# Fitting a minibinder to an aromatic surface edged with charge

A site that mixes aromatic rings with charged side chains poses a double problem. A binder must cover the hydrophobic surface while leaving nearby charges and backbone groups either in water or paired with suitable partners. The target here, a DUF6879 domain-containing protein from Streptomycetaceae, presents such a site to a 71-residue minibinder. All structures and changes in binding described here are predicted, not measured.

Target sequence: MPTVPSFEELLASTEHSAIHLEMRDGYMESDPSFVAWQQGSRDLPEDNDPEMRPWLKWVRKATDRGVVIRRARVFSVPESDYLRFEHHVSDANVRAGEQIKWLPRRHATDIAFPGNDFWVFDNRTVLVLHFDGNGEPAPGEWLEMTEDPTVLKLCTSAFEAVWDRATPHSEYQPT

Starting binder: VKVEYDSEKKALRVTDDDGNQRFADLYGGRLAEVLDDGTLVPVDPDDVEDPEDRALARYLFSQTVLIRDSR

Co-folded model of the target and the binder:
Amino acid sequence: MPTVPSFEELLASTEHSAIHLEMRDGYMESDPSFVAWQQGSRDLPEDNDPEMRPWLKWVRKATDRGVVIRRARVFSVPESDYLRFEHHVSDANVRAGEQIKWLPRRHATDIAFPGNDFWVFDNRTVLVLHFDGNGEPAPGEWLEMTEDPTVLKLCTSAFEAVWDRATPHSEYQPT
Amino acid sequence: VKVEYDSEKKALRVTDDDGNQRFADLYGGRLAEVLDDGTLVPVDPDDVEDPEDRALARYLFSQTVLIRDSR
């Protein structure tokens, strides 16, 4: 079996907190859902049935246990098409129990960021996400897991600095 | 067992210790067979009887969901 546990296992074993920082203006632009959105689709089948998106089911299970899930997005303005798409689809994530906040990059000049997007579980375990220059998962091993205290401190400090300044999802509208 | 992203196939690639490869379709989240022309055909999860293959399938499914929803 792979050395990095599945994300489902990581979230299921989380007792208190999961935090996620996103710092790119685009990801996975070949995603059929994004392509359909660019072509005019606004269909979100999972709005009526969370079982249509397994992520939402995992989130609801974790938040029903009392896990606090926070997602922060740092992005450039004018927003990319991908960021507008992400905002559109994130309503379902919030309804499932995620807390999501948005911060324009111009307001983060004085924040020391880690180099990569990440998750932190229970203020202990860091999962680093490696993307290529085009926002696809990096070829090869795109996930890195560490409990290195220096990495943990940088990631958590950056996340909390963003979180303290960012705008809640319900209050942010892309242009 | 090594799990890597294959950007050409848009899929997770598993290589076992013998060098045999399996794929999980990124957007469908299921193990897939590779046809002669390189096309991925998802395997029905109910047809996965081997316990190690079921565990791998569940792992790969989770990682494709992560790619699609955690970014």
């Amino acid at each position: 079996m792979p050395t990095v546990p599945s994300f489902e296992e990581l979230l299921a074993s989380t007792e208190h907190s999961a935090i996620h920082l996103e710092m790119r203006d685009g990801y996975m632009e070949s995603d059929p859902s994004f392509v359909a959105w660019q072509q005019g689709s606004r269909d979100l089948p999972e709005d009526n049935d969370p079982e249509m998106r397994p992520w939402l089911k995992w989130v609801r299970k974790a938040t029903d246990r009392g896990v606090v899930i926070r997602r922060a997005r740092v992005f450039s303005v004018p927003e990319s098409d991908y960021l507008r798409f992400e905002h559109h689809v994130s309503d379902a994530n919030v309804r499932a129990g995620e807390q999501i906040k948005w911060l324009p990059r111009r307001h983060a000049t004085d924040i020391a960021f880690p180099g990569n997007d990440f998750w932190v579980f229970d203020n202990r375990t860091v999962l680093v996400l490696h993307f290529d220059g085009n926002g696809e998962p990096a070829p090869g091993e795109w996930l890195e897991m560490t409990e290195d205290p220096t990495v943990l401190k940088l990631c958590t400090s950056a996340f909390e600095a963003v979180w303290d300044r960012a705008t809640p999802h319900s209050e942010y509208q892309p242009t | 067992v090594k799990v890597e992203y294959d950007s050409e196939k848009k899929a997770l690639r598993v290589t076992d210790d013998d060098g045999n490869q399996r794929f999980a379709d990124l957007y469908g989240g299921r193990l897939a067979e590779v046809l002669d022309d390189g096309t991925l055909v998802p395997v029905d999860p109910d047809d996965v009887e081997d316990p190690e293959d079921r565990a791998l399938a569940r792992y790969l499914f989770s990682q494709t969901v992560l790619i699609r929803d955690s970014r």

Each trial is compared with the reference, the best design so far, which is initially the starting binder.

## 1. Tyrosine 5 to glutamate and tyrosine 59 to tryptophan

The binder bearing these two mutations is predicted to engage the target far less tightly than the reference does. In the reference, binder Tyr5 hydrogen-bonds to target Glu136 and rests on Pro137, while binder Tyr59 nestles against the target's N-terminal residues. The variant cannot be placed reliably, so its contacts are unknown and neither mutation can be singled out.

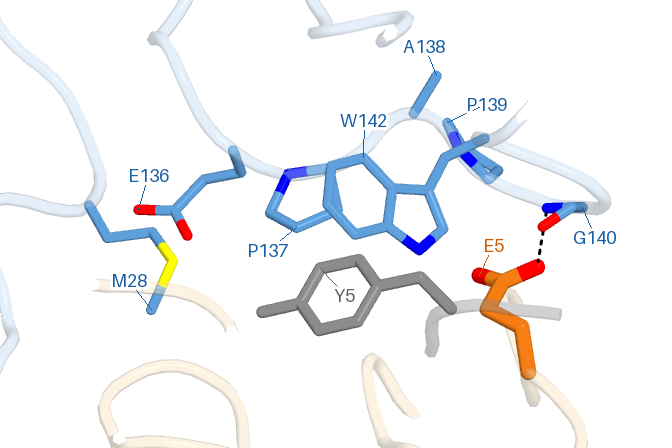
Tyrosine 5 to glutamate, with the old side chain gray, the new one orange, and target residues including Glu136, Pro137 and Gly140 blue. Each close-up shows one of several predicted models, with close polar atoms joined by dashes; a bond that most other predictions lack is treated as absent in the text.

## 2. Glutamine 63 to serine

Were the binder to take on serine at 63, the expected result would be a large loss of binding. Gln63, on the binder's helix, lies against target Ser6 and hydrogen-bonds to the backbone of target Phe7. No dependable complex emerges for the variant, but serine may simply be too short to reach this surface.

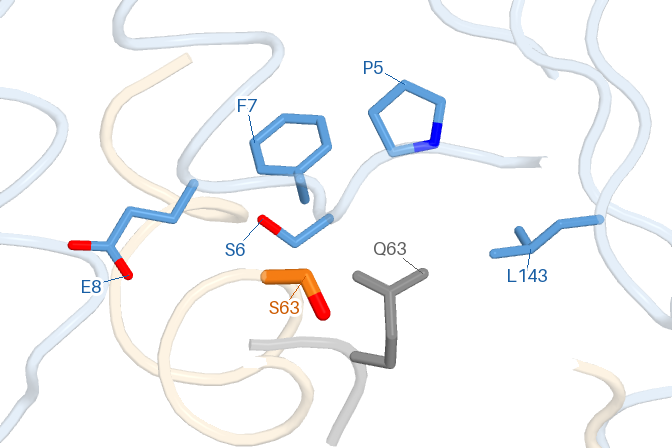
Glutamine 63 to serine, laid onto the reference pose, near target Ser6, Phe7 and Leu143.

## 3. Tyrosine 27 to isoleucine and serine 70 to asparagine

If these mutations are made, the binder is predicted to bind worse. Its strand residue Tyr27 hydrogen-bonds to target Ser30 and the Asp31 backbone, whereas isoleucine only touches Ser30. On the helix, Asn70 loses the backbone hydrogen bonds that Ser70 makes with target His20 and Arg71. The whole binder also shifts, making the loss hard to assign.

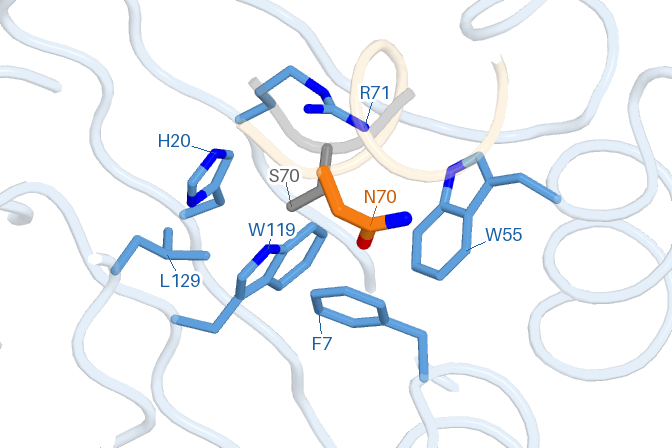
Serine 70 to asparagine, among target His20, Trp55, Arg71 and Trp119.

## 4. Leucine 26 to tyrosine and serine 62 to glutamate

What this pair does is reduce predicted binding. Binder strand position 26 trades contact with target Met28 for Pro137. On the helix, Ser62 hydrogen-bonds to the backbone of target Phe7 and Glu8; glutamate instead bonds to target Ser6 and brings its negative charge near Glu8. Repulsion plausibly contributes, as may the lost contacts of neighbouring binder Gln63.

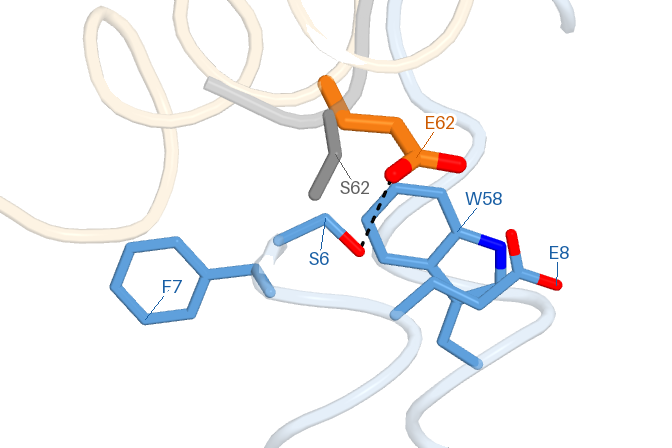
Serine 62 to glutamate, beside target Ser6, Phe7, Glu8 and Trp58.

## 5. Leucine 26 to serine and arginine 68 to lysine

With these mutations, the modelled binder grips the target far worse. In the reference, binder Leu26 leans on target Met28, and helix residue Arg68 only grazes target Ser33. Serine removes hydrophobic bulk from a strand, but with no trustworthy placement of the variant, the cause stays open.

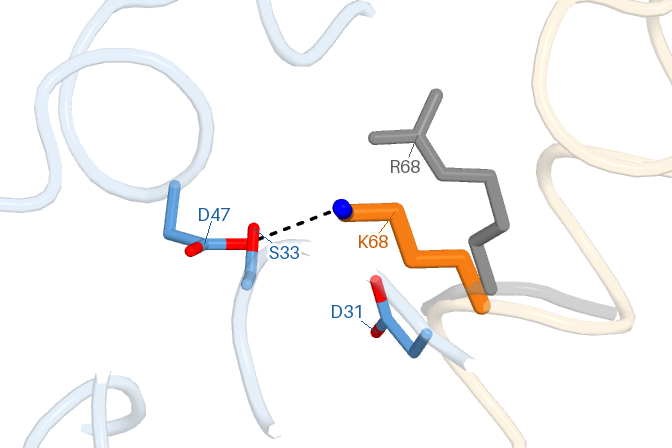
Arginine 68 to lysine, near target Asp31, Ser33 and Asp47.

## 6. Glycine 28 to asparagine

The binder bearing asparagine at 28 is computed to engage the target more tightly than the reference does. Neither residue makes lasting contact with the target from this loop, so contacts do not explain the gain. Asn28 is carried forward in the new reference.

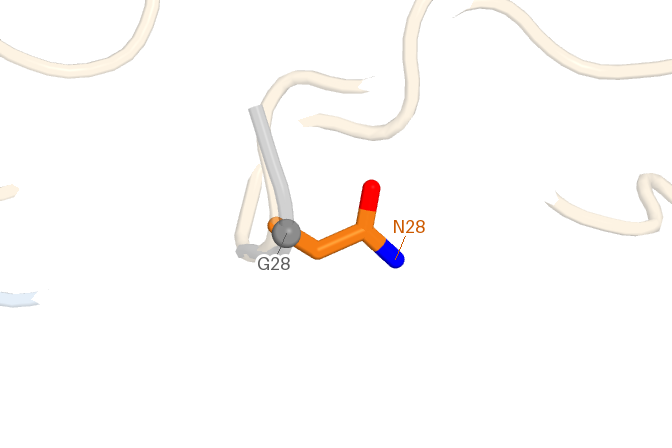
Glycine 28 to asparagine, with no target residue close enough to draw.

## 7. Glutamate 4 to alanine

Were the binder to take on alanine at 4, the result would be a predicted loss of binding. Both residues sit against target Gly140 from the first strand. Farther away, binder Ser70 loses contact with target Phe7 and Trp55, but other contacts form, leaving no clear explanation. Glu4 stays.

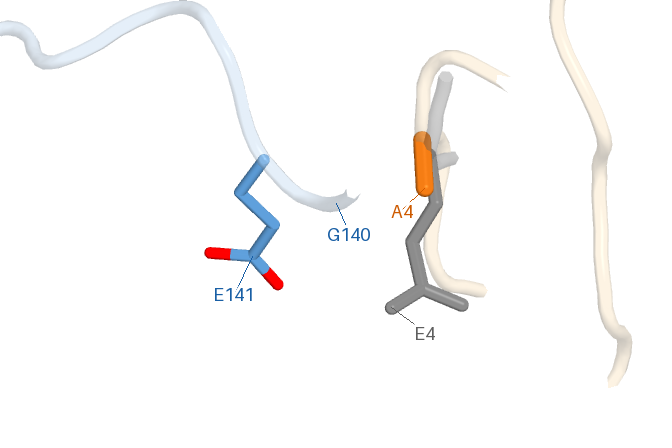
Glutamate 4 to alanine, beside target Gly140 and Glu141.

## 8. Leucine 26 to valine

If this mutation is made, the binder is expected to bind far worse. Leu26 now only brushes target Met28 and Glu136, and valine still brushes Met28, so direct contacts hardly account for the drop. The variants carrying tyrosine or serine here also lose ground, which suggests that leucine's particular shape may support the binder's own structure.

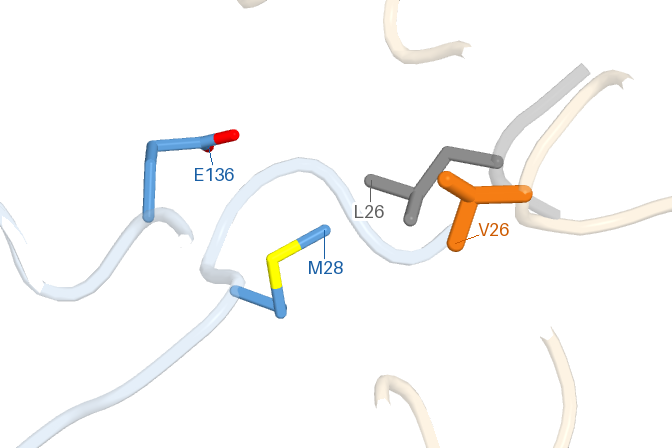
Leucine 26 to valine, near target Met28 and Glu136.

## 9. Leucine 40 to lysine and aspartate 69 to glutamate

What these mutations do together is boost predicted binding, and both enter the reference. Strand position 40 has no persistent target contact in either form. On the helix, Glu69 keeps aspartate's salt bridge to target Arg53 and its contact with Trp55.

The binder shifts: its Asn28 meets target Met52, its Ser70 meets target Phe131 and Trp142, and its Tyr27 leaves the interface. Glutamate's extra methylene may permit this seating, although neither mutation is tested alone.

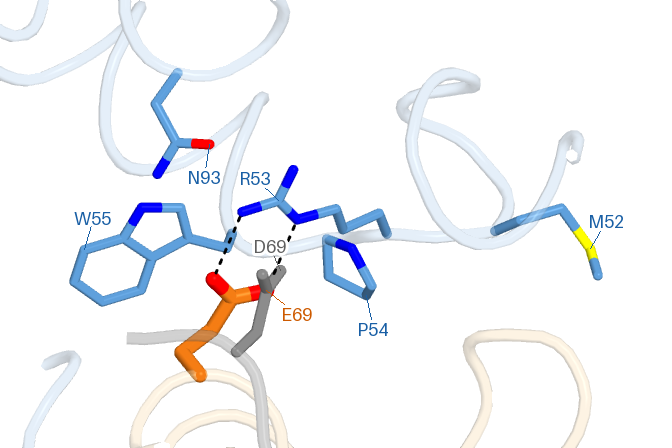
Aspartate 69 to glutamate, near target Met52, Arg53 and Trp55.

## 10. Alanine 55 to glutamate and glutamine 63 to methionine

With these two helix mutations, the binder's predicted grip is about the same, and the reference stands. Binder Glu55 makes fuller contact with target Met1 than alanine does. Met63 gives up the hydrogen bond to target Phe7 but keeps Ser6 and reaches Leu143. Set beside the serine result, this suggests that reach matters more than hydrogen bonding at 63, though Glu55 could be compensating.

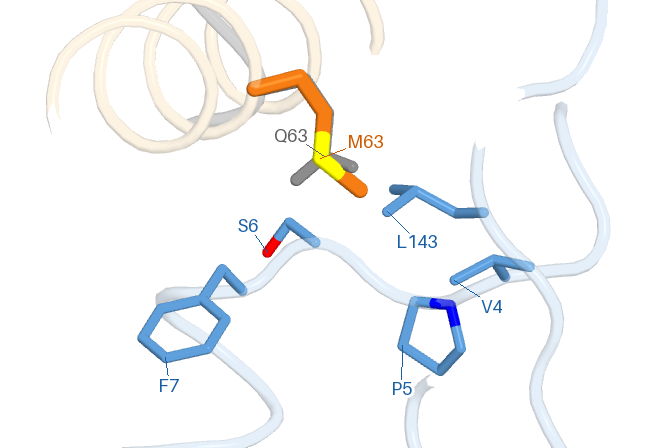
Glutamine 63 to methionine, beside target Ser6, Phe7 and Leu143.

## 11. Tyrosine 27 to histidine

The binder bearing histidine at 27 is predicted to engage the target about as tightly as the reference does. Neither ring holds a steady contact in the present pose, which probably explains the tolerance. A salt bridge appears between binder Arg68 and target Asp47 without evident benefit, and the mutation is not kept.

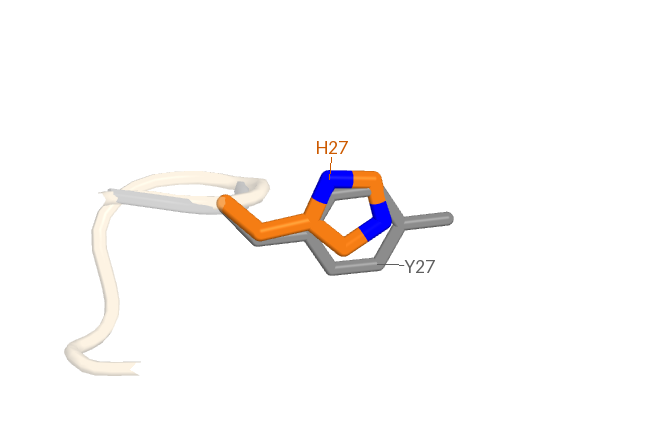
Tyrosine 27 to histidine, with no target residue near enough to show.

## 12. Glutamate 4 to glutamine and arginine 71 to aspartate

Were the binder to take on both mutations, the computed result would be a large loss of binding. Its Glu4 touches target Gly140, while its terminal Arg71 forms salt bridges with target Asp31 and Asp47 and lies against Tyr82 and Phe85. The variant has no reliable pose. Placing aspartate near two acidic residues is a likely cause, though Gln4 may contribute.

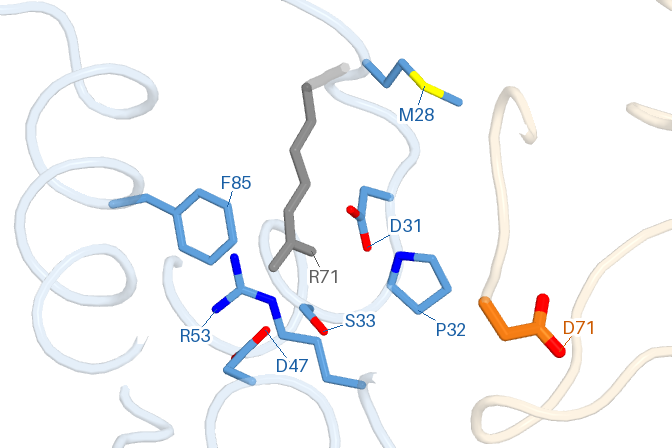
Arginine 71 to aspartate, laid onto the reference pose, near target Asp31, Asp47, Arg53 and Phe85.

## 13. Lysine 10 to proline and phenylalanine 61 to tyrosine

If these mutations are made, the binder is expected to bind worse. Its Lys10 forms a salt bridge with target Glu136, whereas proline merely skims target Ser30. Either ring at helix position 61 rests on target Pro54. The lost charge pair may matter, as may proline's poor fit to strands, but the added hydroxyl cannot be ruled out.

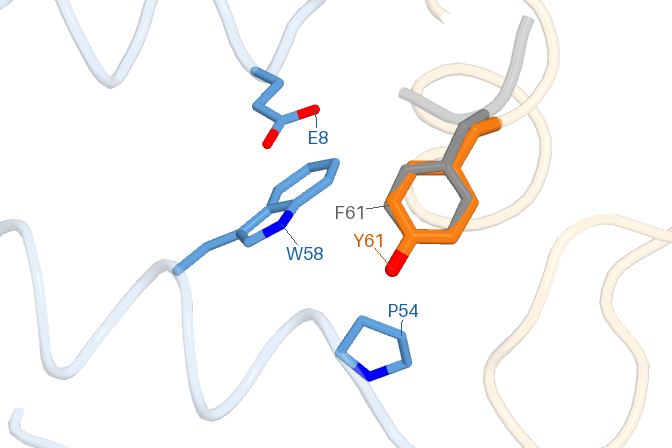
Phenylalanine 61 to tyrosine, near target Glu8, Pro54 and Trp58.

## 14. Glutamate 4 to aspartate and glutamate 69 to glutamine

What this pair does, basically, is leave predicted binding as it was, so neither mutation is kept. Binder Asp4 still touches target Gly140. Gln69 gives up the salt bridge to target Arg53 but hydrogen-bonds to the backbone of target Met52 and Trp55. Neutral polar contacts may therefore be able to stand in for the charge pair.

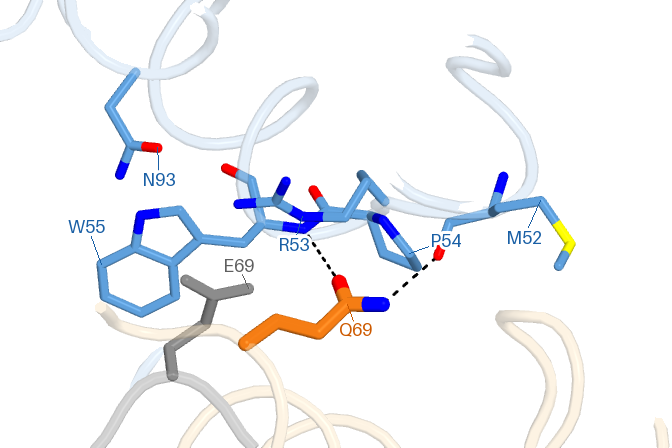
Glutamate 69 to glutamine, beside target Met52, Arg53 and Trp55.

## 15. Arginine 71 to lysine

With lysine at its C-terminus, the modelled binder grips the target about the same. The salt bridges to target Asp31 and Asp47 disappear; instead, lysine lies against target Tyr27 and makes backbone hydrogen bonds with the target's own Arg71 and Arg73. Those particular bridges thus seem replaceable, although the aspartate variant suggests that charge or length still matters. The reference keeps arginine.

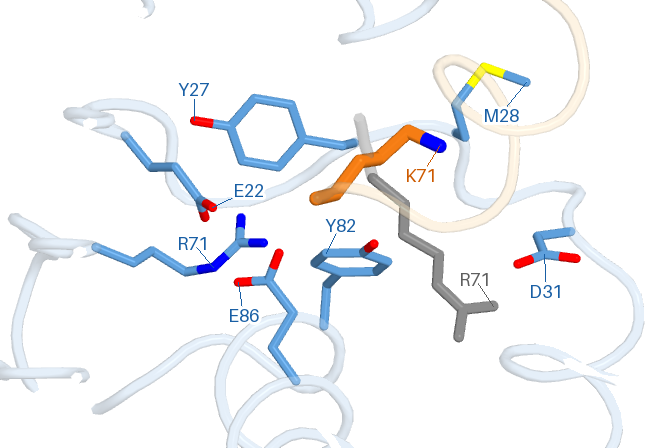
Binder arginine 71 to lysine, among target Tyr27, Asp31, Arg71 and Tyr82.

## 16. Valine 1 to alanine and asparagine 28 to leucine

The binder bearing these loop mutations is expected to engage the target about as tightly as the reference, which stays in place. Val1 has no regular target partner, and alanine only grazes target Met1 and Pro2. Leu28 keeps the contact with target Met52 and adds Glu46, so asparagine's amide appears dispensable in this pose.

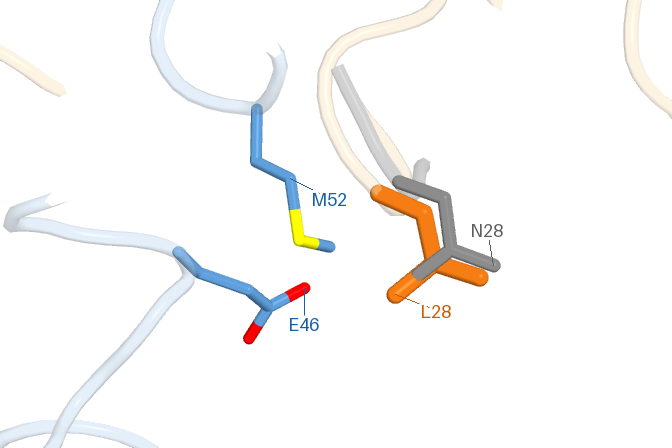
Asparagine 28 to leucine, near target Glu46 and Met52.

## 17. Valine 1 to tyrosine and valine 65 to tyrosine

Were the binder to take on both tyrosines, the predicted result would be a large loss of binding. Tyr1 gains a contact with target Pro2. On the helix, Val65 fits against target Pro54, Trp55 and Trp58; tyrosine loses Trp55 and reaches Met52 and Arg53. Binder Ser70 also parts from target Phe131 and Trp142. The larger ring may unseat the helix, though its effect is not separated from that of Tyr1.

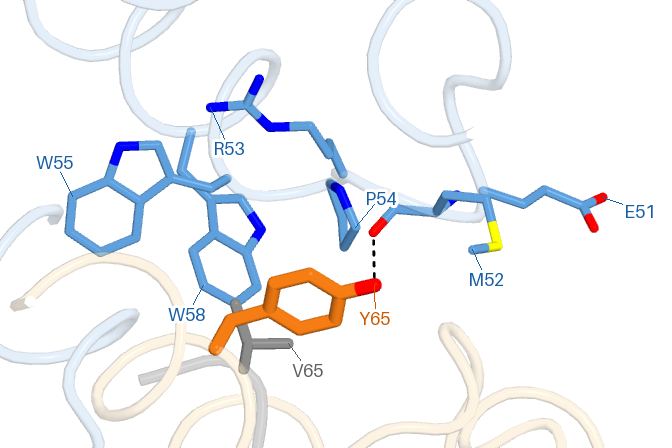
Valine 65 to tyrosine, among target Met52, Arg53, Pro54, Trp55 and Trp58.

## The resulting design

The best design is the reference established in trial 9. It carries glycine 28 to asparagine, leucine 40 to lysine and aspartate 69 to glutamate, and is predicted to bind far better than the starting binder.

Final binder: VKVEYDSEKKALRVTDDDGNQRFADLYNGRLAEVLDDGTKVPVDPDDVEDPEDRALARYLFSQTVLIRESR

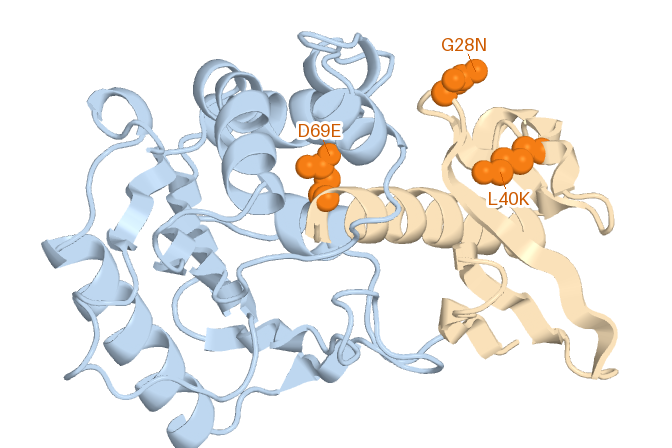
The final complex, with the target pale blue, the binder pale orange and side chains that differ from the start as orange spheres.

## What this target wants from a binder

The predictions favor a helix that lays hydrophobic side chains on the target's rings. Binder Phe61 covers target Pro54, a compact Val65 meets target Trp55 and Trp58, and binder Leu66 and Ile67, never varied here, share target Trp142. Along the target's N-terminal segment, the favored binder has tyrosine at 59, a small hydrogen-bonding residue at 62 and a long side chain at 63. Near its own C-terminus, it has glutamate or glutamine at 69, serine at 70 and a long, basic residue at 71.

Outside the helix, the predictions favor keeping binder Glu4, Tyr5 and Lys10 against the target loop from Glu136 to Gly140, and keeping binder Leu26 despite its slight contact. At binder position 28 they prefer asparagine to glycine, with leucine apparently tolerated.

The clearest things to avoid, each tested alone, are alanine at 4, valine at 26 and serine at 63. With less certainty, because the mutations come in pairs, the predictions also disfavor acidic residues at 5, 62 or 71, proline at 10 and a bulky ring at 65.